Mutating a minibinder against a type VI secretion system-associated FHA domain protein

The target is a type VI secretion system-associated FHA domain protein from Accumulibacter sp.

Target sequence: ASAATSASDTPADDATAARRVRAAIARGLGLSIDDLHESDPAILGEQIGELLRLLTGELRQLVARRAAALDEPPTLHSAIGGSNPLAIMPSSEEALRILFGPPRQAFLAPREAYASSLHEVAQHWRATEAAMDTATRVLAGELAPSVIEQSAQTDKGFGQLLGARKGRYWEMYCERWSKRPALQPERPLASFLRTFAEHALDGSGGPGKTGGSEGGAGA

Starting binder sequence: SRARVRAAHNLIDAIERLVDAGEATPYAPHFAEQLEKAIPVAREAGDPEGLRRAEQLLERVRRLQ

Here is the predicted structure of the unmutated complex.
């Protein structure tokens, strides 16, 4: 009779537990367990934790940069109940402690917290692009020399009576400039973004919003 | 805007729950700064309830320090 009381069950139990953990990690990544090079689940777990901490820190910096550009606290971005630990907590460590500690009713769960922050940052990037595009179109469409001259030609009879064509151009330019304070250099960046980014800052694209035609069809 | 009013109340709710649970003390200076920045936003948005809530919570948070 073999000595079945030795360590045979313990090594097999450890190997089974290790494989179970590696399989779970592979499922979470959307991979096969055979795609994972590292066979030690403790080392693999630590690698994943380190990557998560890095990504959390970088995402929090982007969230903070958005808030600074809008001159708002980072937490003023969600219209839905529940606050995002990635935005409200003072460090990555404290945010991670809330996210992976005991559940808290006032805070988003981890998946929603990360999705919301990523969506917010992506939406801010699109809003910044839209603001630049719109502001450029305003400059070209209202203040370009040819546009001013064309508008003054619409008043041709009045301008001919005055005889001061270039003075008329300058007056028209100044009038249009004064009606666009968000283009002026002394205005805060937040005022520029709020004026020219139209719908992109209103939060219409929450985490559940698909990217629409631009995300799917290459529109 | 209405979205900013709602977001301010979400901020207040989250901080208030941590304070009520006795867990806000390590973060009190940070939460005070967030509330101090939210108060002008609530005032500009014309949200008198949000303003009162933020000011009352700020006093509570400052007492934790």
């Amino acid at each position: 009779a073999s000595a079945a009381t030795s360590a045979s069950d313990t090594p097999a139990d450890d190997a089974t537990a290790a494989r179970r953990v590696r399989a779970a990690i592979a499922r979470g990544l959307g991979l096969s367990i055979d795609d994972l090079h590292e066979s030690d689940p403790a080392i693999l777990g630590e690698q994943i934790g380190e990557l998560l901490r890095l990504l959390t820190g970088e995402l929090r910096q982007l969230v903070a940069r958005r808030a600074a550009a809008l001159d708002e606290p980072p937490t003023l971005h969600s219209a839905i109940g529940g606050s995002n630990p990635l935005a409200i907590m003072p460090s990555s460590e404290e945010a991670l402690r809330i996210l992976f500690g005991p559940p808290r009713q006032a805070f988003l769960a981890p998946r929603e917290a990360y999705a919301s922050s990523l969506h917010e940052v992506a939406q801010h990037w699109r809003a910044t692009e839209a603001a630049m595009d719109t502001a450029t179109r305003v400059l070209a469409g209202e203040l370009a020399p040819s546009v001013i001259e064309q508008s003054a030609q619409t008043d041709k009879g009045f301008g001919q009576l005055l005889g001061a064509r270039k003075g008329r151009y300058w007056e028209m330019y100044c009038e249009r400039w004064s009606k666009r304070p968000a283009l002026q250099p002394e205005r805060p960046l937040a005022s520029f973004l709020r004026t020219f980014a139209e719908h992109a800052l209103d939060g219409s694209g929450g985490p559940g919003k698909t990217g629409g035609s631009e995300g799917g069809a290459g529109a | 805007s209405r979205a900013r009013v709602r977001a301010a109340h979400n901020l207040i709710d989250a901080i208030e729950r941590l304070v009520d649970a006795g867990e806000a003390t390590p973060y009190a200076p940070h939460f005070a700064e967030q509330l101090e920045k939210a108060i002008p936003v609530a005032r500009e948005a014309g949200d008198p309830e949000g303003l009162r809530r933020a000011e009352q919570l700020l006093e509570r948070v400052r007492r934790l320090q």

Nothing here was measured in an experiment: all structures and effects on binding are computational predictions.

Trial 1. The starting binder is the first template, the best design so far. What happens when it takes Y to M at position 27 and V to S at position 41? Result: The pair is predicted to weaken binding, and the template stays. The binder's loop residue Y27 lies against target M89, P90 and E94, while V41 in helix 2 has no lasting contact. The variant cannot be placed reliably on the target. Losing the broad aromatic ring is a plausible cause, but the two mutations are not separated.

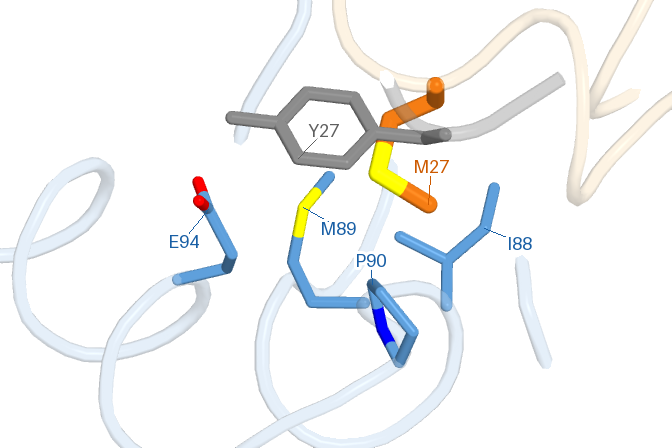
Y to M at position 27 near target I88, M89, P90 and E94, with the old side chain gray, the new one orange and target residues blue. Each close-up shows one of several predicted models, with close polar atoms joined by dashes; the description keeps to bonds found in a majority of the models.

Trial 2. What does H to R at position 30, in helix 2, do on its own? Result: It is predicted to weaken binding greatly and is dropped. The binder's H30 hydrogen-bonds to the backbone of target I88 and rests against M89 and P90. With arginine, no dependable binding arrangement emerges. A compact ring probably supplies the hydrogen bond and the close fit together, which a long, charged side chain struggles to do.

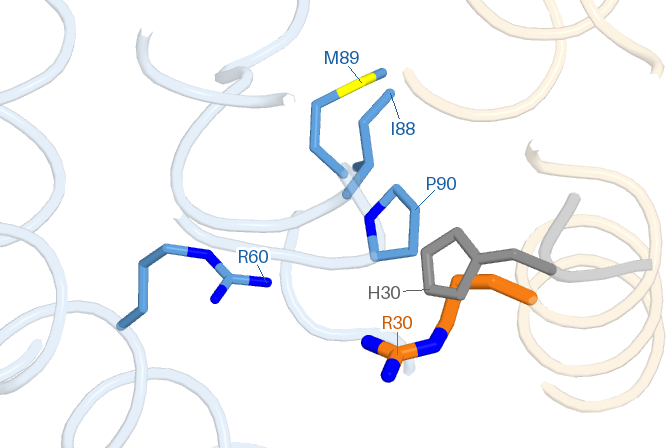
H to R at position 30, with target R60, I88, M89 and P90.

Trial 3. How does the binder fare with A to L at position 7, A to K at position 8 and F to L at position 31? Result: It is a poorer predicted binder, so the template is unchanged. In its helix 1, A7 only grazes target T75 and L76, and A8 makes no consistent contact. F31 in helix 2 leans on target M89. The variant's placement is uncertain, so crowding at position 7 and the loss of the ring at 31 are only possible explanations.

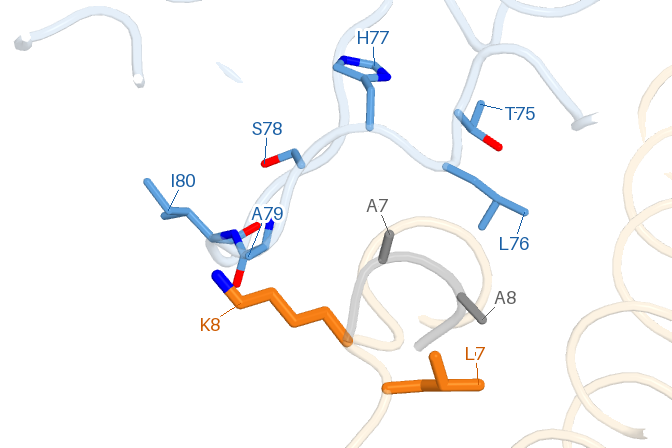
A to L at position 7 and A to K at position 8, with the variant laid onto the template's pose beside target residues T75 to I80.

Trial 4. What follows from E to F at position 23, H to K at position 30 and F to A at position 31? Result: Predicted binding weakens sharply, and none is kept. The binder gives up the loop carboxylate that forms a salt bridge with target R104, the histidine that bonds to the target's I88 backbone, and the ring against target M89. No trustworthy complex is obtained. Lysine may share arginine's difficulty at position 30, though any of these losses could matter.

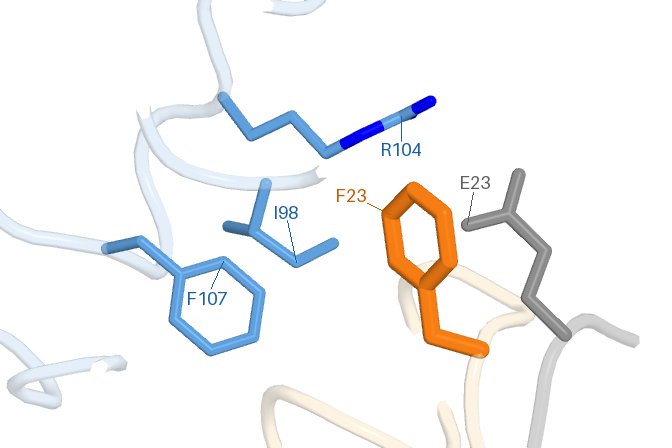
E to F at position 23, with target I98, R104 and F107.

Trial 5. What is the effect of A to H at position 21, in helix 1? Result: This mutation is predicted to strengthen binding, and the variant becomes the template. Alanine has no regular contact, whereas histidine brushes target Q105 and A106, and the binder shifts. Its R4 trades target E72 for R194, its A7 meets E72, and its L11 reaches P73. Binder F31 and Q34 lose their packing with target M89 and I88, respectively. Because the histidine's own contact is so light, the benefit may come from the reseating.

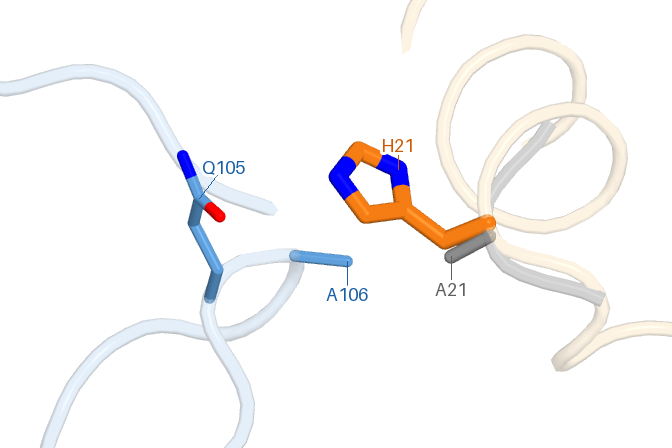
A to H at position 21 near target Q105 and A106, with the old binder laid onto the new pose.

Trial 6. What comes of N to K at position 10 with A to I at position 14, both in helix 1? Result: The variant is a much poorer predicted binder and is set aside. The binder's N10 skims target T75 and H77, and lysine skims L76 instead. Isoleucine presses against target S83 and I88, which A14 only just reaches. The added contact does not explain the decline. A branched side chain may be too bulky here, or the lysine may be unwelcome.

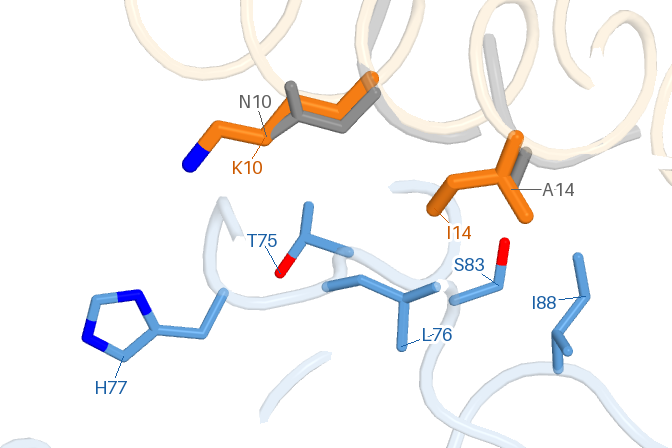
A to I at position 14 and N to K at position 10, with target T75, L76, H77, S83 and I88.

Trial 7. How do L to Y at position 11 and H to F at position 30 affect the template? Result: Together they are predicted to weaken binding, and both are discarded. In helix 1, the binder's L11 sits against target P73, T75 and I88; tyrosine loses P73. Phenylalanine at 30 still meets target P90 but cannot hydrogen-bond to the I88 backbone. This fits the idea that position 30 needs a polar ring, although the tyrosine may also contribute.

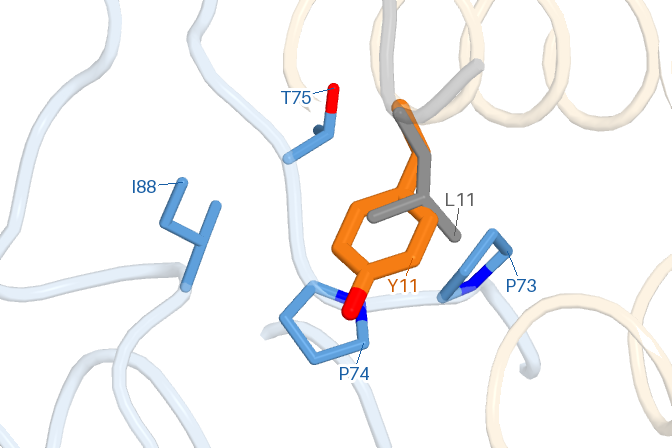
L to Y at position 11, with target P73, P74, T75 and I88.

Trial 8. What about L to V at position 18 with V to I at position 41? Result: This is a better predicted binder and becomes the template. In helix 1, the smaller valine keeps leucine's contacts with target A106 and F107. Isoleucine at 41 reaches target P73, a nonpolar ring suited to an aliphatic partner. Binder A14 now nestles against target I88, Y27 gains target I98, and F31 regains target M89. Trimming one side chain and extending another may improve the overall fit, but neither can be credited alone.

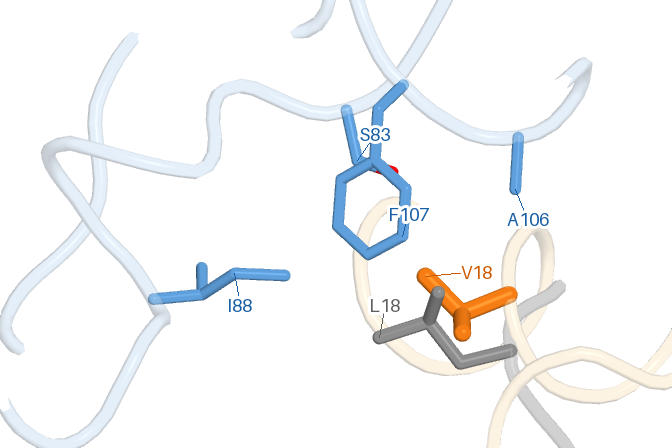
L to V at position 18, with target S83, I88, A106 and F107.

Trial 9. What does N to H at position 10 do by itself? Result: Predicted binding is essentially unchanged, and the template stays. The binder's asparagine lightly touches the target loop from T75 to S78. Histidine lies against target H77 and hydrogen-bonds to it. The new bond brings no clear gain, perhaps because polar groups must give up bonds with water to form it.

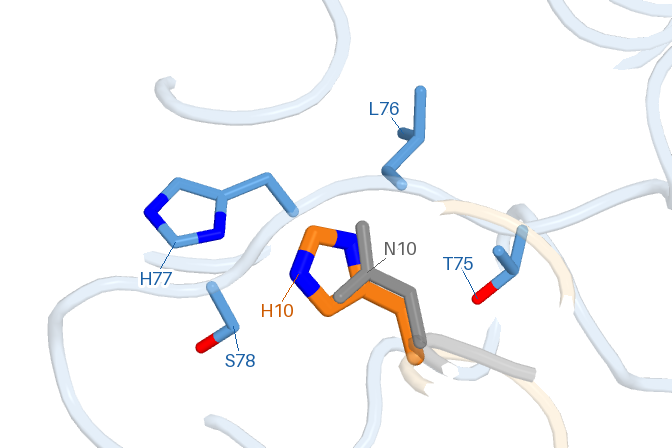
N to H at position 10, with target T75, L76, H77 and S78.

Trial 10. What happens with R to T at position 6 and R to F at position 17, both in helix 1? Result: The pair is predicted to weaken binding substantially and is not kept. Neither residue at 6 engages the target. Binder R17 contacts target G82 and A106 and hydrogen-bonds to S83, whereas phenylalanine meets G81 and A106 without that bond. Binder E23 gains a salt bridge with target R104, but the contacts that A14, Y27 and F31 gained in trial 8 disappear. A rigid, nonpolar ring probably suits this loop less than arginine does, though position 6 could act indirectly.

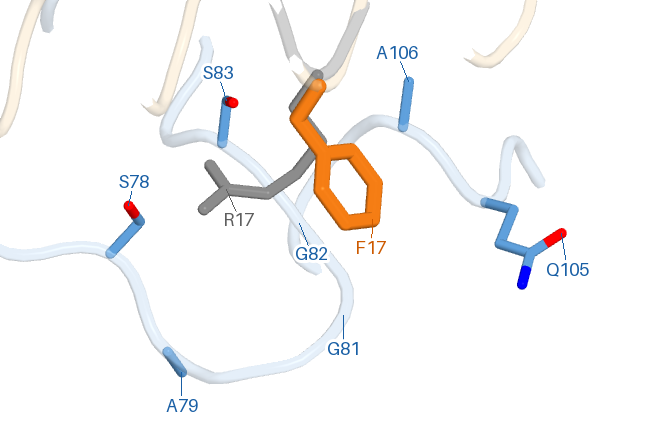
R to F at position 17, with target S78, A79, G81, G82, S83, Q105 and A106.

Trial 11. How does N to H at position 10 fare alongside Q to M at position 34 and A to G at position 54? Result: The combination is predicted to strengthen binding, and all three enter the template. Binder H10 again bonds to target H77. In helix 2, Q34 hardly reaches target I88, while methionine settles against both P74 and I88. Position 54, in helix 3, stays clear of the target. Since H10 alone made little difference, methionine's flexible, nonpolar chain is the likeliest source of the gain, though no trial isolates it.

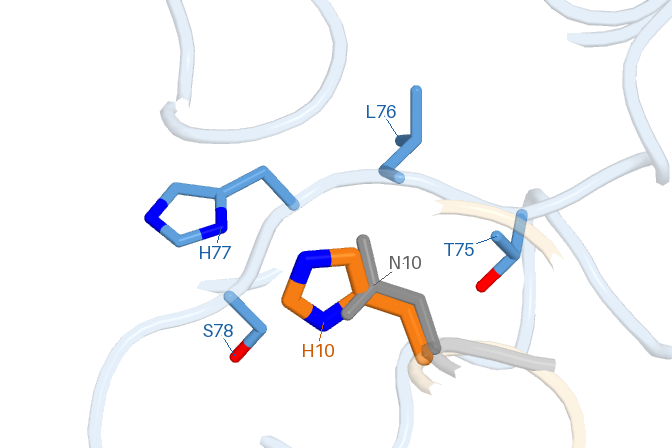
N to H at position 10 in the triple variant, with target T75, L76, H77 and S78.

Trial 12. What is the effect of A to S at position 3 and A to S at position 14? Result: Predicted binding stays about the same, and so does the template. Near the start of helix 1, the binder's A3 grazes target E72 and R194, and serine adds a hydrogen bond to E72. Serine at 14 preserves alanine's backbone hydrogen bond with target S83 and its contact with I88. It appears small enough to fit.

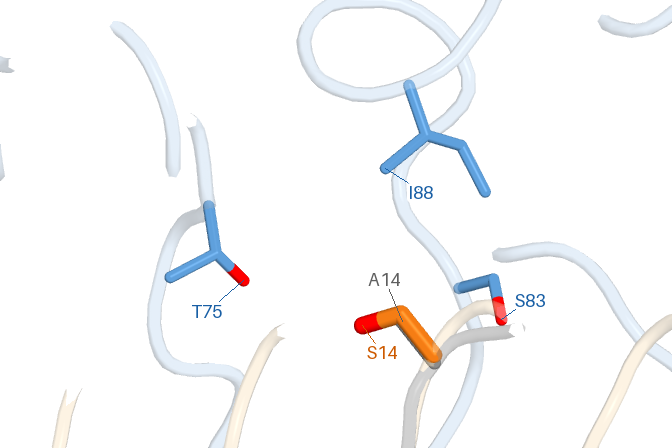
A to S at position 14, with target T75, S83 and I88.

Trial 13. What if A to S at positions 3 and 14 is joined by P to D at position 29? Result: The variant is neither a better nor a poorer predicted binder and is not adopted. The serines behave as before, and binder H10 picks up target T75. Neither proline nor aspartate at 29, in helix 2, holds a contact with the target, which may be why the new charge matters little.

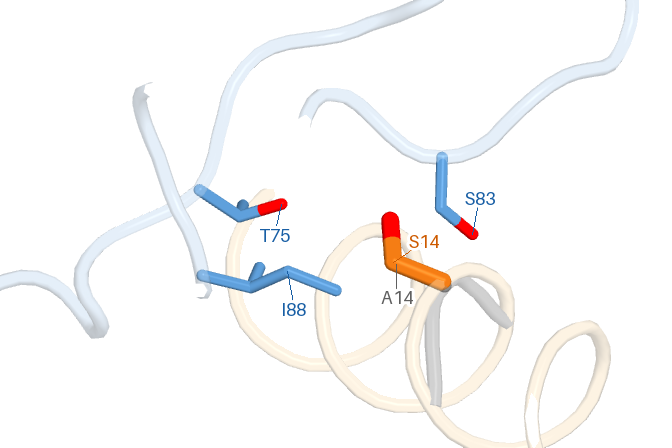
A to S at position 14 in the triple variant, with target T75, S83 and I88.

Trial 14. What does A to L at position 7 do alone? Result: It makes a far poorer predicted binder, and alanine stays. Binder A7 fits against target E72, and leucine extends to P73 and T75 as well. However, binder H10 loses its hydrogen bond to target H77, A14 loses target I88, and R17 loses target G81. The larger side chain seems to wedge helix 1 away from its other partners, which may also help explain trial 3.

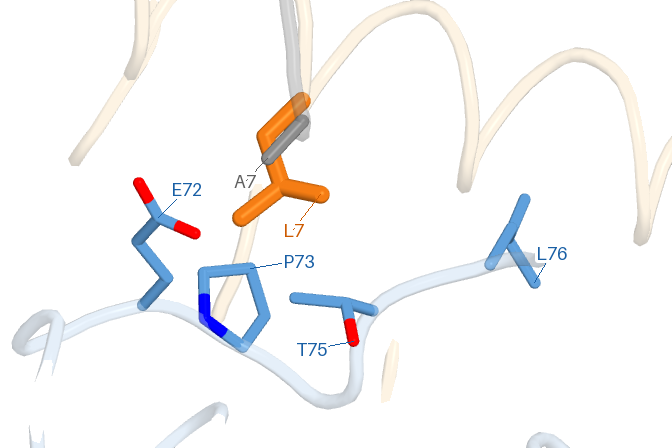
A to L at position 7, with target E72, P73, T75 and L76.

Trial 15. What follows from A to S at position 14 with E to K at position 33? Result: There is no appreciable change in predicted binding, and neither mutation is retained. Binder S14 keeps its contacts with target S83 and I88 and adds a hydrogen bond to T75, while binder R17 loses target G81. These differences may offset each other. Position 33, in helix 2, has no persistent contact with either charge.

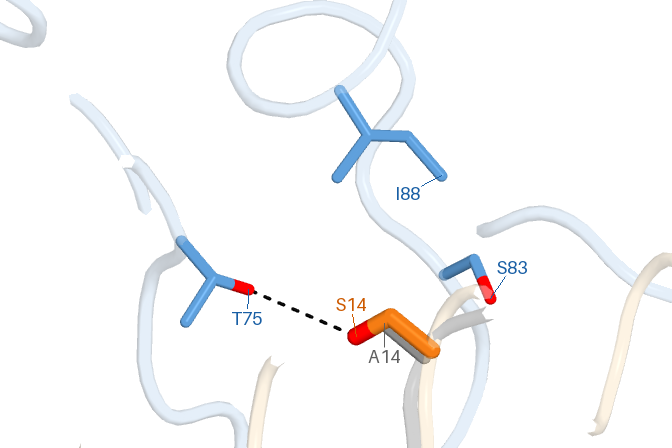
A to S at position 14 in the double variant, with target T75, S83 and I88.

Trial 16. How does A to S at position 3 fare alone? Result: It leaves predicted binding much as it was, so the template stands. The binder's serine hydrogen-bonds to target E72 and R194, both of which alanine merely brushes. These charged partners probably interact well with water already, leaving little to gain.

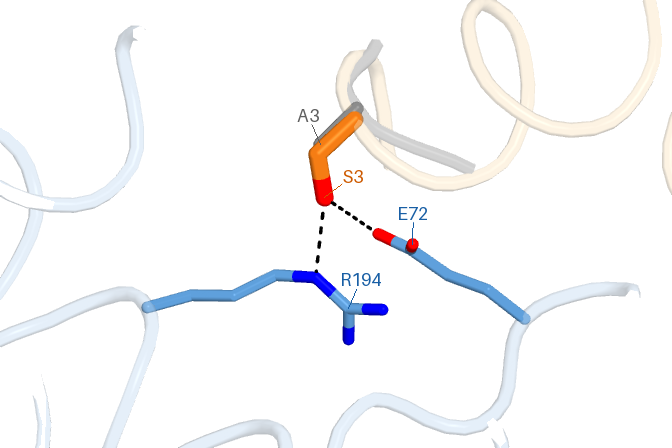
A to S at position 3, with target E72 and R194.

Trial 17. What comes of P to D at position 29, E to K at position 33 and E to Q at position 36? Result: The variant is about equal as a predicted binder and is not carried forward. None of these helix 2 positions maintains a target contact before or after mutation, which probably explains their tolerance of altered charge.

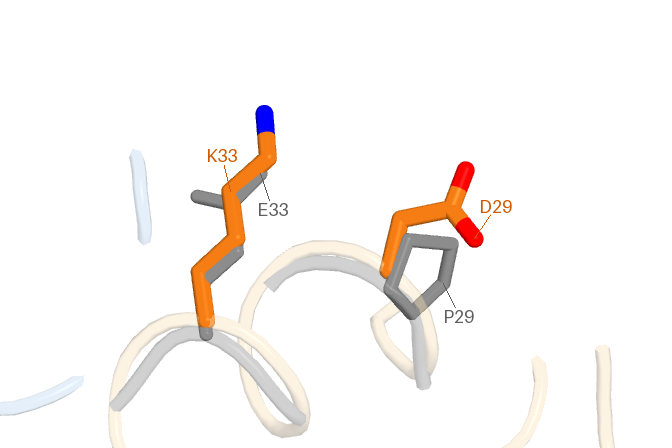
P to D at position 29 and E to K at position 33, with no target residue close enough to be drawn.

The best design is the template from trial 11, a far better predicted binder than the start, with a confidently modelled interface. It carries N to H at position 10, L to V at 18, A to H at 21, Q to M at 34, V to I at 41 and A to G at 54.

Final binder sequence: SRARVRAAHHLIDAIERVVDHGEATPYAPHFAEMLEKAIPIAREAGDPEGLRRGEQLLERVRRLQ

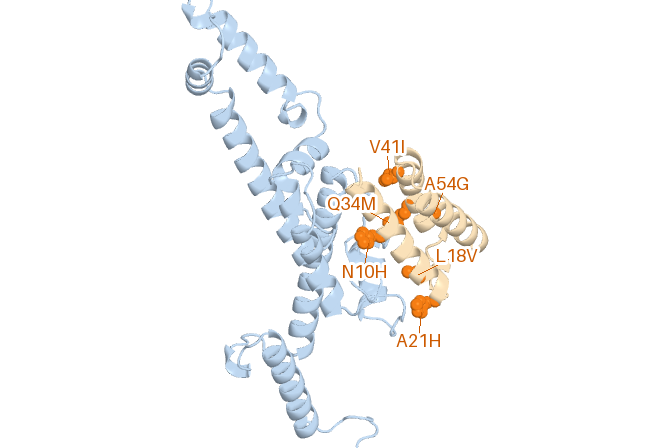
The whole final complex, with the target pale blue, the binder pale orange and side chains that differ from the start as orange spheres.

The predictions favor a binder that fits closely around target I88, M89 and P90. Binder H30 supplies a polar ring that bonds to the I88 backbone, supported by aromatic F31 on I88 and M89 and Y27 on M89 and I98. Nonpolar side chains suit the target's P73 and P74, with binder L11 and I41 meeting the first and M34 bridging the second to I88. Several of these preferences rest on grouped mutations.

Along helix 1, the predictions favor small residues where the target is close: alanine at 7, and alanine or serine at 14. Binder R17 lies along target G81, G82 and A106, V18 covers A106 and F107, and H21 rests on Q105 and A106. Binder R4 forms a salt bridge with target D71, despite the like charge of R194 nearby, and binder E23 bonds to the target's A106 backbone beside R104.

The clearest things to avoid are leucine at binder position 7 and arginine at 30, each predicted to weaken binding greatly on its own. Lysine or phenylalanine at 30, isoleucine at 14, phenylalanine at 17 and smaller side chains at 27 or 31 are suspect, though tested only with other mutations. Extra hydrogen bonds from positions 3, 10 and 14, and charge changes at 29, 33 and 36, offer little predicted benefit.